The binder covers a face of acylphosphatase made of a helix, rich in glutamines and bearing an exposed phenylalanine, and the edge of a nearby strand. A glycine-rich loop leads into the helix.

Target sequence: MSQAAFKGYISGLVQGVGFRFHTMQKAQQLYLNGYAENLADGRVCVYAEGEMNHLQNLVDWLEEGPPSAQVSTITVEWQEQIGIEGFDIR

Starting nanobody: QVQLVESGGGLVQPGGSLRLSCAASRSFSSILYMGWYRQAPGKERESVASHFSSGFIYYADSVKGRFTISRDNAKNTVYLQMNSLKPEDTAVYYCTTVDSSSYELSWGQGTQVTVSS

Folding the sequences together gives this model.
């Protein structure tokens, strides 16, 4: 099982709608570590690291997000892990 | 707003146990999540254990098998049973919640856990 990480930038109606909370729940269900944070420009940034198949599952989920959100675009940048314990909301 | 009060921290020898408690100001029927985070000196805050209203429970790898999260709805209280404590578990432990109205984390004041030989 290959280990990887990504940083994703999600645009749309994604702040104030439970996006970060539901991302944390999905990531913890997939045993992924990282964080989700609101950016000043209105986007959400998601960093996740772990098993590649689970990361792809999270990316696929982020393209739609929770029912309360409206995702316009997602940009995903694959990278090496930085070694985070657990999943945080920032 | 939810008010959170942690208790149960203290000084313990390696291999020992502590039970943390966190009492919430309102019924858990409106709370989607309660969890425990910790922050050691000079380290970033990290998630330790999570209890979602769906019944899903998460543990960080570093505590899996040693820590148990549980809740008592009658007392609006969540617990963290910490067994087989190690010096690396030394941190301030924070209780957190998310409710359905805001989806924002609410934080307690923190309780210190110190594990020293």

Numbering is sequential along each chain, and all swaps are in the binder. Every structure and outcome here comes from computation, with no experiment behind it. Each trial is compared with the template, the best design so far.

At the start, the binder's Leu32, Tyr33, Phe52, Val98 and Tyr103 surround the target's Phe21, while its Phe56 and Tyr58 lie against the target's Gln28.

## Trial 1: Mostly CDR3

I57T, V98A, S100E and S102D together raise predicted affinity. Only position 98 touches the target steadily, alanine meeting Phe21 as valine did. The binder's Ser54 gains a hydrogen bond to the target's Gln25, while Phe52 and Tyr103 leave the target's Phe21. The smaller alanine may let the loops resettle, though no swap is isolated. This becomes the template.

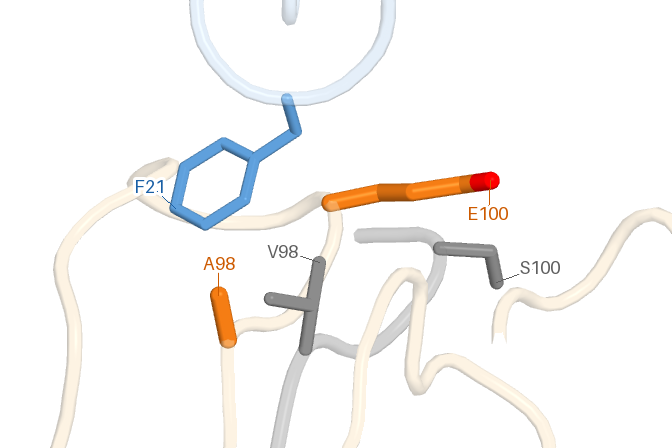
V98A and S100E with target Phe21; close-ups show old side chains gray, new ones orange and target residues blue. Dashes in these pictures mark polar contacts in a single prediction; some don't hold up in repeat predictions, and the text doesn't count them.

## Trial 2: CDR2 and Leu105

F52N, S54Q, F56T and L105W are predicted to impair binding severely. The variant cannot be placed reliably, so any explanation rests on the template. There, the two phenylalanines cover the target's Met24, Gln25, Gln28 and Gln29, a surface that small polar replacements would probably leave exposed.

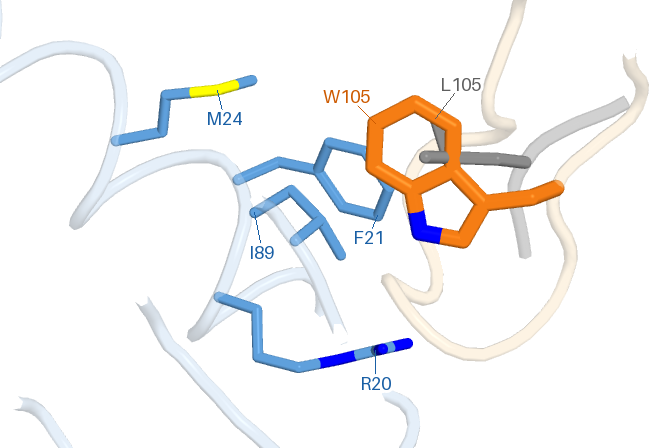
L105W, overlaid on the template's pose, with target Arg20, Phe21, Met24 and Ile89.

## Trial 3: Two reversions among four swaps

With I31L, S54T, T57I and A98V, predicted affinity falls. Thr54 only grazes the target's Gln25, to which serine was hydrogen-bonded. Valine returns at 98, and the binder's Phe52 and Tyr103 return to the target's Phe21, partly undoing the earlier rearrangement. More contact with that ring is apparently not enough.

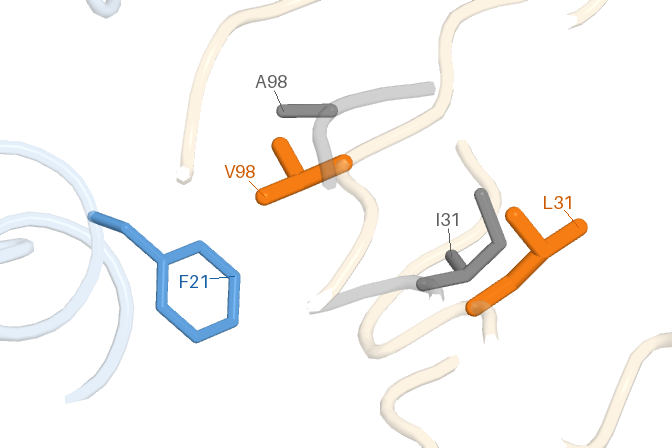
A98V and I31L with target Phe21.

## Trial 4: CDR1 and CDR2

L32E, Y33L, S50T and F56I make the design far less likely to bind, by the model, and its position is uncertain. The template's Leu32 and Tyr33 rest on the target's Phe21. Putting a charge beside that nonpolar ring while removing an aromatic partner is plausibly costly.

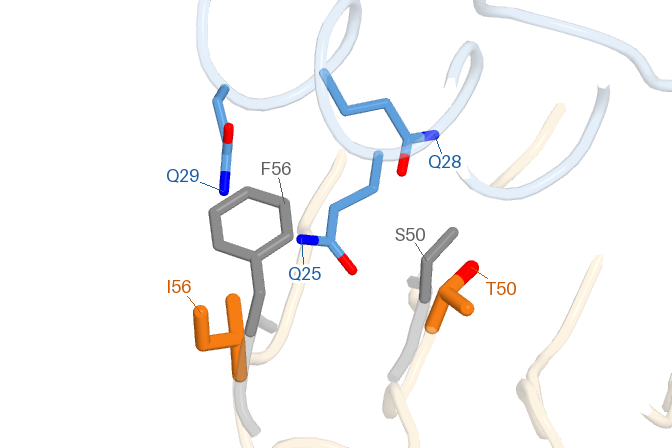
F56I and S50T, overlaid on the template's pose, with target Gln25, Gln28 and Gln29.

## Trial 5: Positions 28, 54, 56 and 105

F28L, S54T, F56Y and L105Q are predicted to be very harmful, leaving no dependable pose. Tyrosine keeps the ring at 56, but glutamine replaces a leucine that touched the target's Phe21 and Ile89, and threonine may again lose the bond to Gln25. The blame cannot be divided.

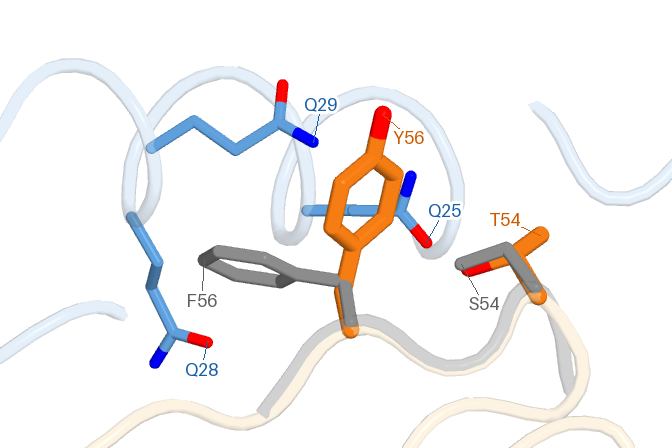
F56Y and S54T, overlaid on the template's pose, with target Gln25, Gln28 and Gln29.

## Trial 6: Ile31 and Leu105

I31F and L105R are predicted to improve binding. Arg105 keeps leucine's contact with the target's Phe21 and adds a salt bridge to Asp88 and a hydrogen bond to the Ile89 backbone. Its long stem suits the ring, and its charged tip the strand.

The pose shifts: the binder's Glu100 now hydrogen-bonds to the target's His22 and Gly18 backbone, while Ser50 loses its bond to the target's Gln28. Position 31 makes no lasting contact, so arginine is the likelier cause. Both swaps enter the template.

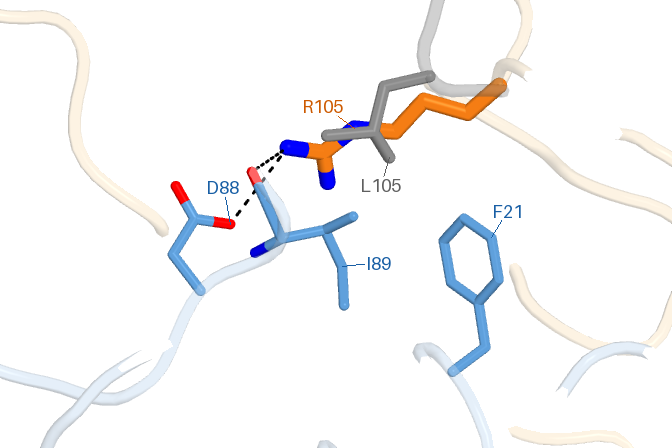
L105R with target Phe21, Asp88 and Ile89.

## Trial 7: Phe56 and Tyr58

Predicted affinity drops sharply with F56P and Y58Q, and no clear arrangement emerges. Both original rings lie against the target's Gln28, and flat aromatic faces suit glutamine's planar amide. Proline may also distort CDR2.

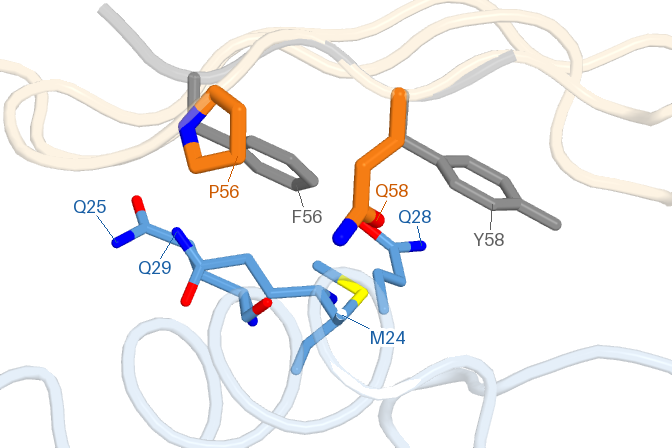
F56P and Y58Q, overlaid on the template's pose, with target Met24, Gln25, Gln28 and Gln29.

## Trial 8: Around the target's Phe21

F28I, L32Y, A98T and R105I are predicted to be harmful. Ile105 still touches the target's Phe21 but cannot make arginine's bonds to Asp88 and Ile89. The pose moves, and the binder's Glu100 loses its bonds to the target's Gly18 and His22. New bonds, including one from Tyr32 to the target's Gln25, seem not to compensate.

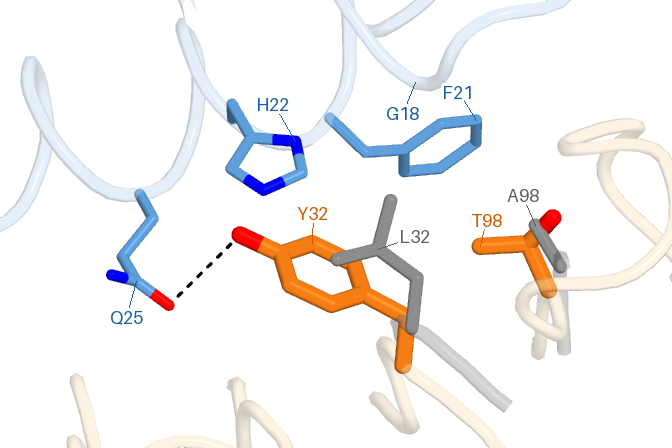
L32Y and A98T with target Gly18, Phe21, His22 and Gln25.

## Trial 9: Glu100 and Ser101

E100S and S101Y greatly impair predicted binding, and the complex is poorly defined. The template's Glu100 bonds to the target's His22 and Ser68 and, backbone to backbone, to Val17 and Gly18. Serine is probably too short for the side-chain bonds, and tyrosine may crowd the target's Gly16.

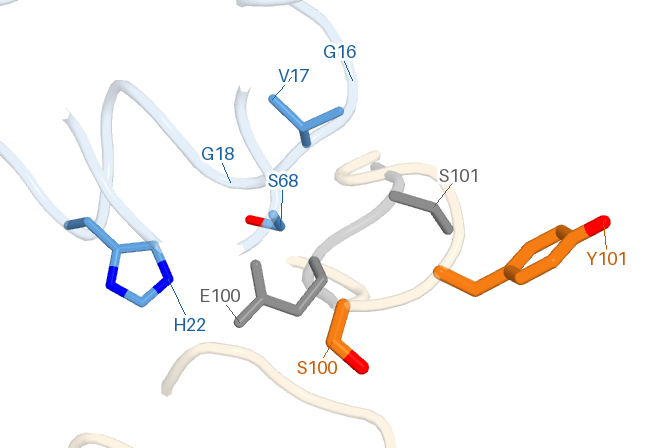
E100S and S101Y, overlaid on the template's pose, with target Gly16, Val17, Gly18, His22 and Ser68.

## Trial 10: Three tyrosines and a serine

After Y33F, S54M, Y58L and Y103I, the model finds binding much less likely and offers no trustworthy pose. The template's Tyr103 lies along the target's Gln15 and Gly16, which a branched isoleucine may cover poorly. Methionine also lacks the hydroxyl that serine offered the target's Gln25.

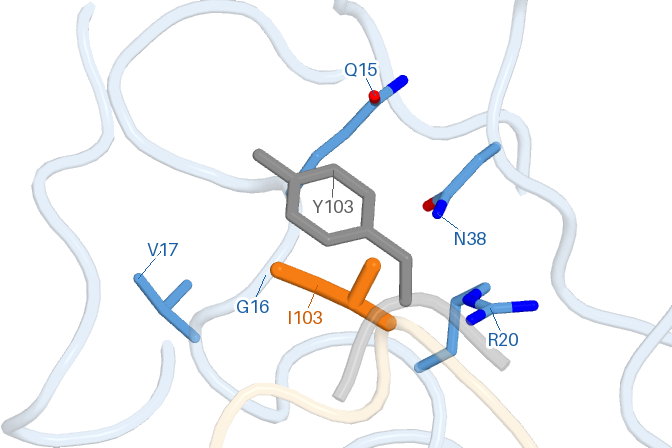
Y103I, overlaid on the template's pose, with target Gln15, Gly16, Val17, Arg20 and Asn38.

## Trial 11: Tyr58 and the CDR3 tip

Y58A, S101Y, D102A and Y103N cut predicted affinity steeply, with no settled placement. Binder positions 101 and 102 had only brushed the target, so the missing rings, against its Gln28 and its glycine-rich loop, are the more obvious suspects.

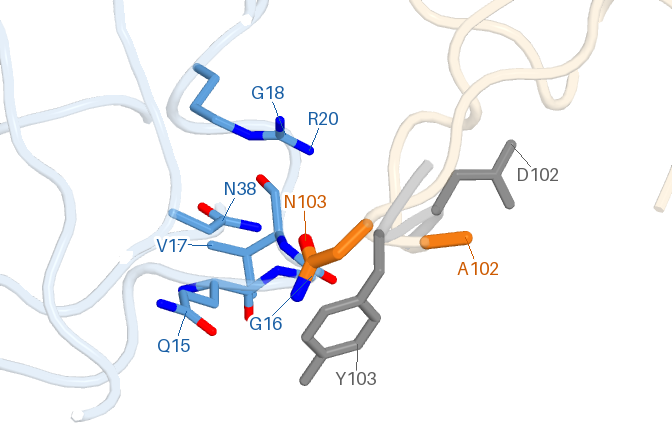
Y103N and D102A, overlaid on the template's pose, with target Gln15, Gly16, Val17, Gly18, Arg20 and Asn38.

## Trial 12: Three rings and Ala98

F52S, F56Y, A98L and Y103T are predicted to do great harm, and the docking is unresolved. Serine would leave the target's Met24 less covered, while leucine adds bulk against its Phe21, where alanine may already be enough.

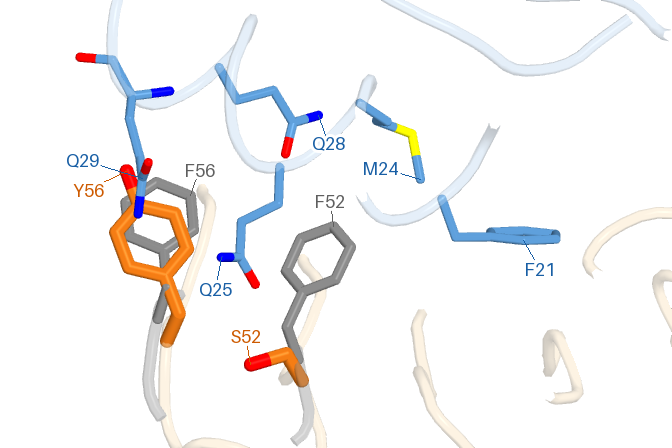
F56Y and F52S, overlaid on the template's pose, with target Phe21, Met24, Gln25, Gln28 and Gln29.

## Trial 13: Leu32 and Tyr103

The pair L32A and Y103V is far less likely to bind, by the model, and has no reliable pose. The template's Leu32 spans the target's Gly18, Phe21 and His22. Both replacements are smaller and nonpolar, suggesting that hydrophobicity without reach is insufficient.

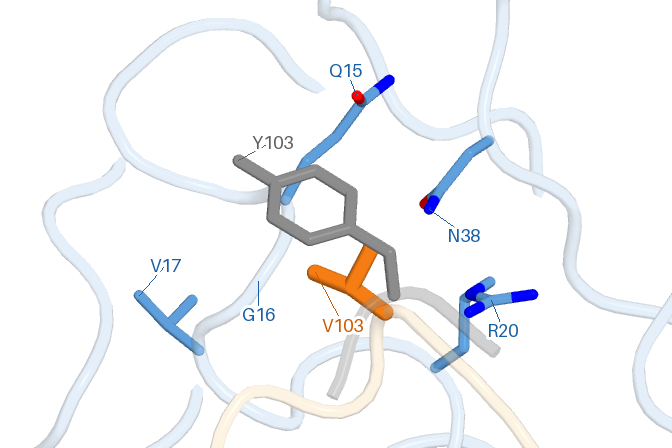
Y103V, overlaid on the template's pose, with target Gln15, Gly16, Val17, Arg20 and Asn38.

## Trial 14: A swap in every CDR

With F31L, L32Y, F52Q and R105Q, predicted affinity plunges and the binder's location becomes doubtful. Neutral Gln105 cannot form a salt bridge with the target's Asp88, and Gln52 offers its Met24 a polar amide in place of a ring.

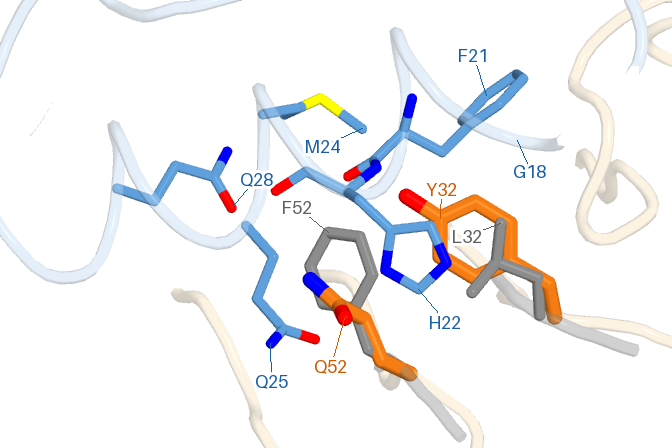
F52Q and L32Y, overlaid on the template's pose, with target Gly18, Phe21, His22, Met24, Gln25 and Gln28.

## Trial 15: Two rings and two acids

F52N, Y58H, E100L and D102Y are predicted to impair binding heavily, and the model cannot seat the variant. Leucine's side chain cannot hydrogen-bond to the target's His22 or Ser68 as glutamate's did, and CDR2 probably covers less of the helix.

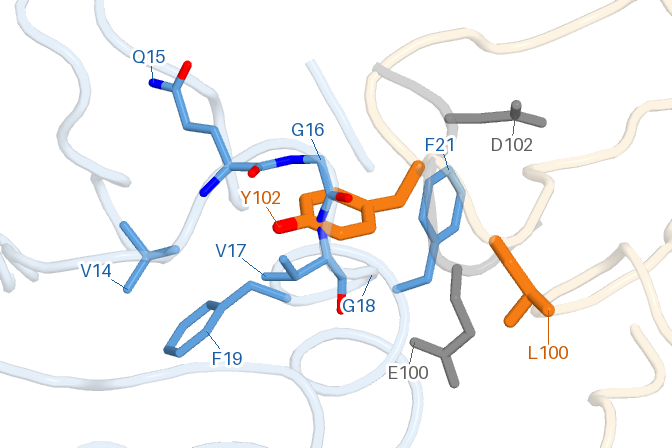
D102Y and E100L, overlaid on the template's pose, with target residues Val14 through Phe19, and Phe21.

## Trial 16: Tyr33 and Ser101

Y33I and S101N lower predicted affinity drastically, leaving the pose in doubt. Tyr33 bridged the target's Phe21 and Met24, whereas Ser101 hardly reached its Gly16. The lost ring is the likelier cause, though asparagine could disturb CDR3.

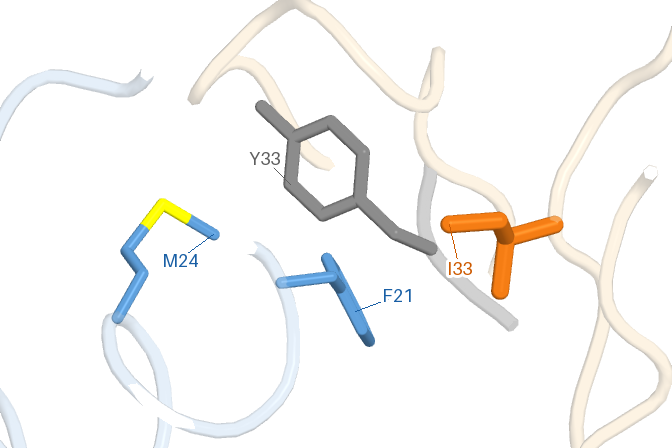
Y33I with target Phe21 and Met24.

## Trial 17: Rearranged charges

The model rates F52R, Y58D, E100D and E104M as very harmful and finds no convincing complex. Charges replace rings that rested on the target's uncharged Met24, Gln25 and Gln28. Asp100 keeps its charge but may fall short of the target's His22 and Ser68.

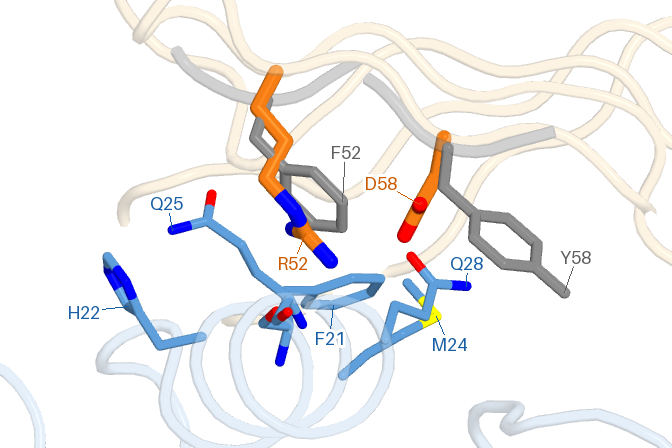
F52R and Y58D, overlaid on the template's pose, with target Phe21, His22, Met24, Gln25 and Gln28.

## Trial 18: Four aromatic positions

Y33P, F52R, Y58F and Y103E make binding far less likely, by the model, with no credible pose. Rings vanish from beside the target's Phe21, Met24 and Gly16, so the mild change at binder position 58 cannot be judged separately.

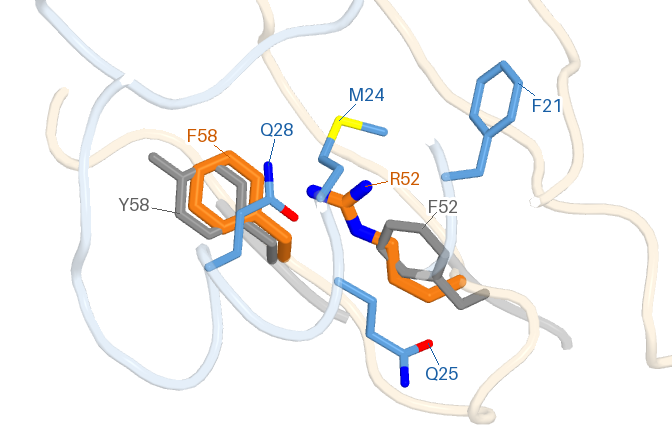
F52R and Y58F, overlaid on the template's pose, with target Phe21, Met24, Gln25 and Gln28.

## What the target wants

The best design comes from trial 6 and carries I31F, I57T, V98A, S100E, S102D and L105R. It is predicted to bind much better than the start, although its modelled interface is only moderately certain.

Final sequence: QVQLVESGGGLVQPGGSLRLSCAASRSFSSFLYMGWYRQAPGKERESVASHFSSGFTYYADSVKGRFTISRDNAKNTVYLQMNSLKPEDTAVYYCTTADESDYERSWGQGTQVTVSS

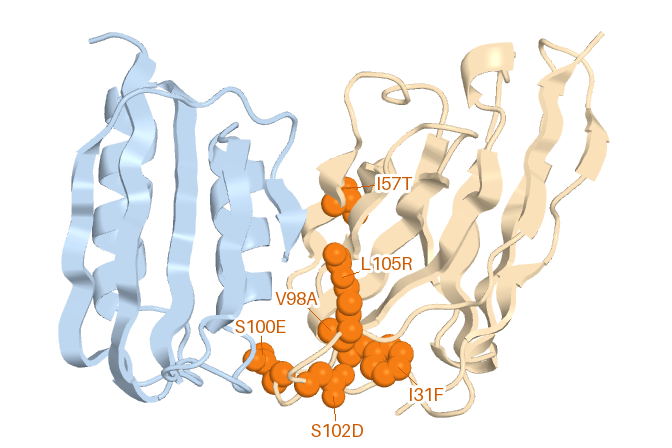
The final complex, with target pale blue, binder pale orange and side chains changed from the start as orange spheres.

The predictions favor a nonpolar cradle for the target's Phe21, built from the binder's Leu32, Tyr33, a small Ala98 and the stem of Arg105. They favor rings at binder positions 52, 56 and 58 over the helix, and at 103 against the glycine-rich loop.

Polar partners complete the favored interface: Ser54 for the target's Gln25, Glu100 for its His22 and Ser68, and Arg105 with framework Tyr37 for its Asp88. They disfavor shrinking the rings or replacing them with charges, shortening Glu100, and neutralizing Arg105. Because swaps always came in groups, each single-position preference remains an inference.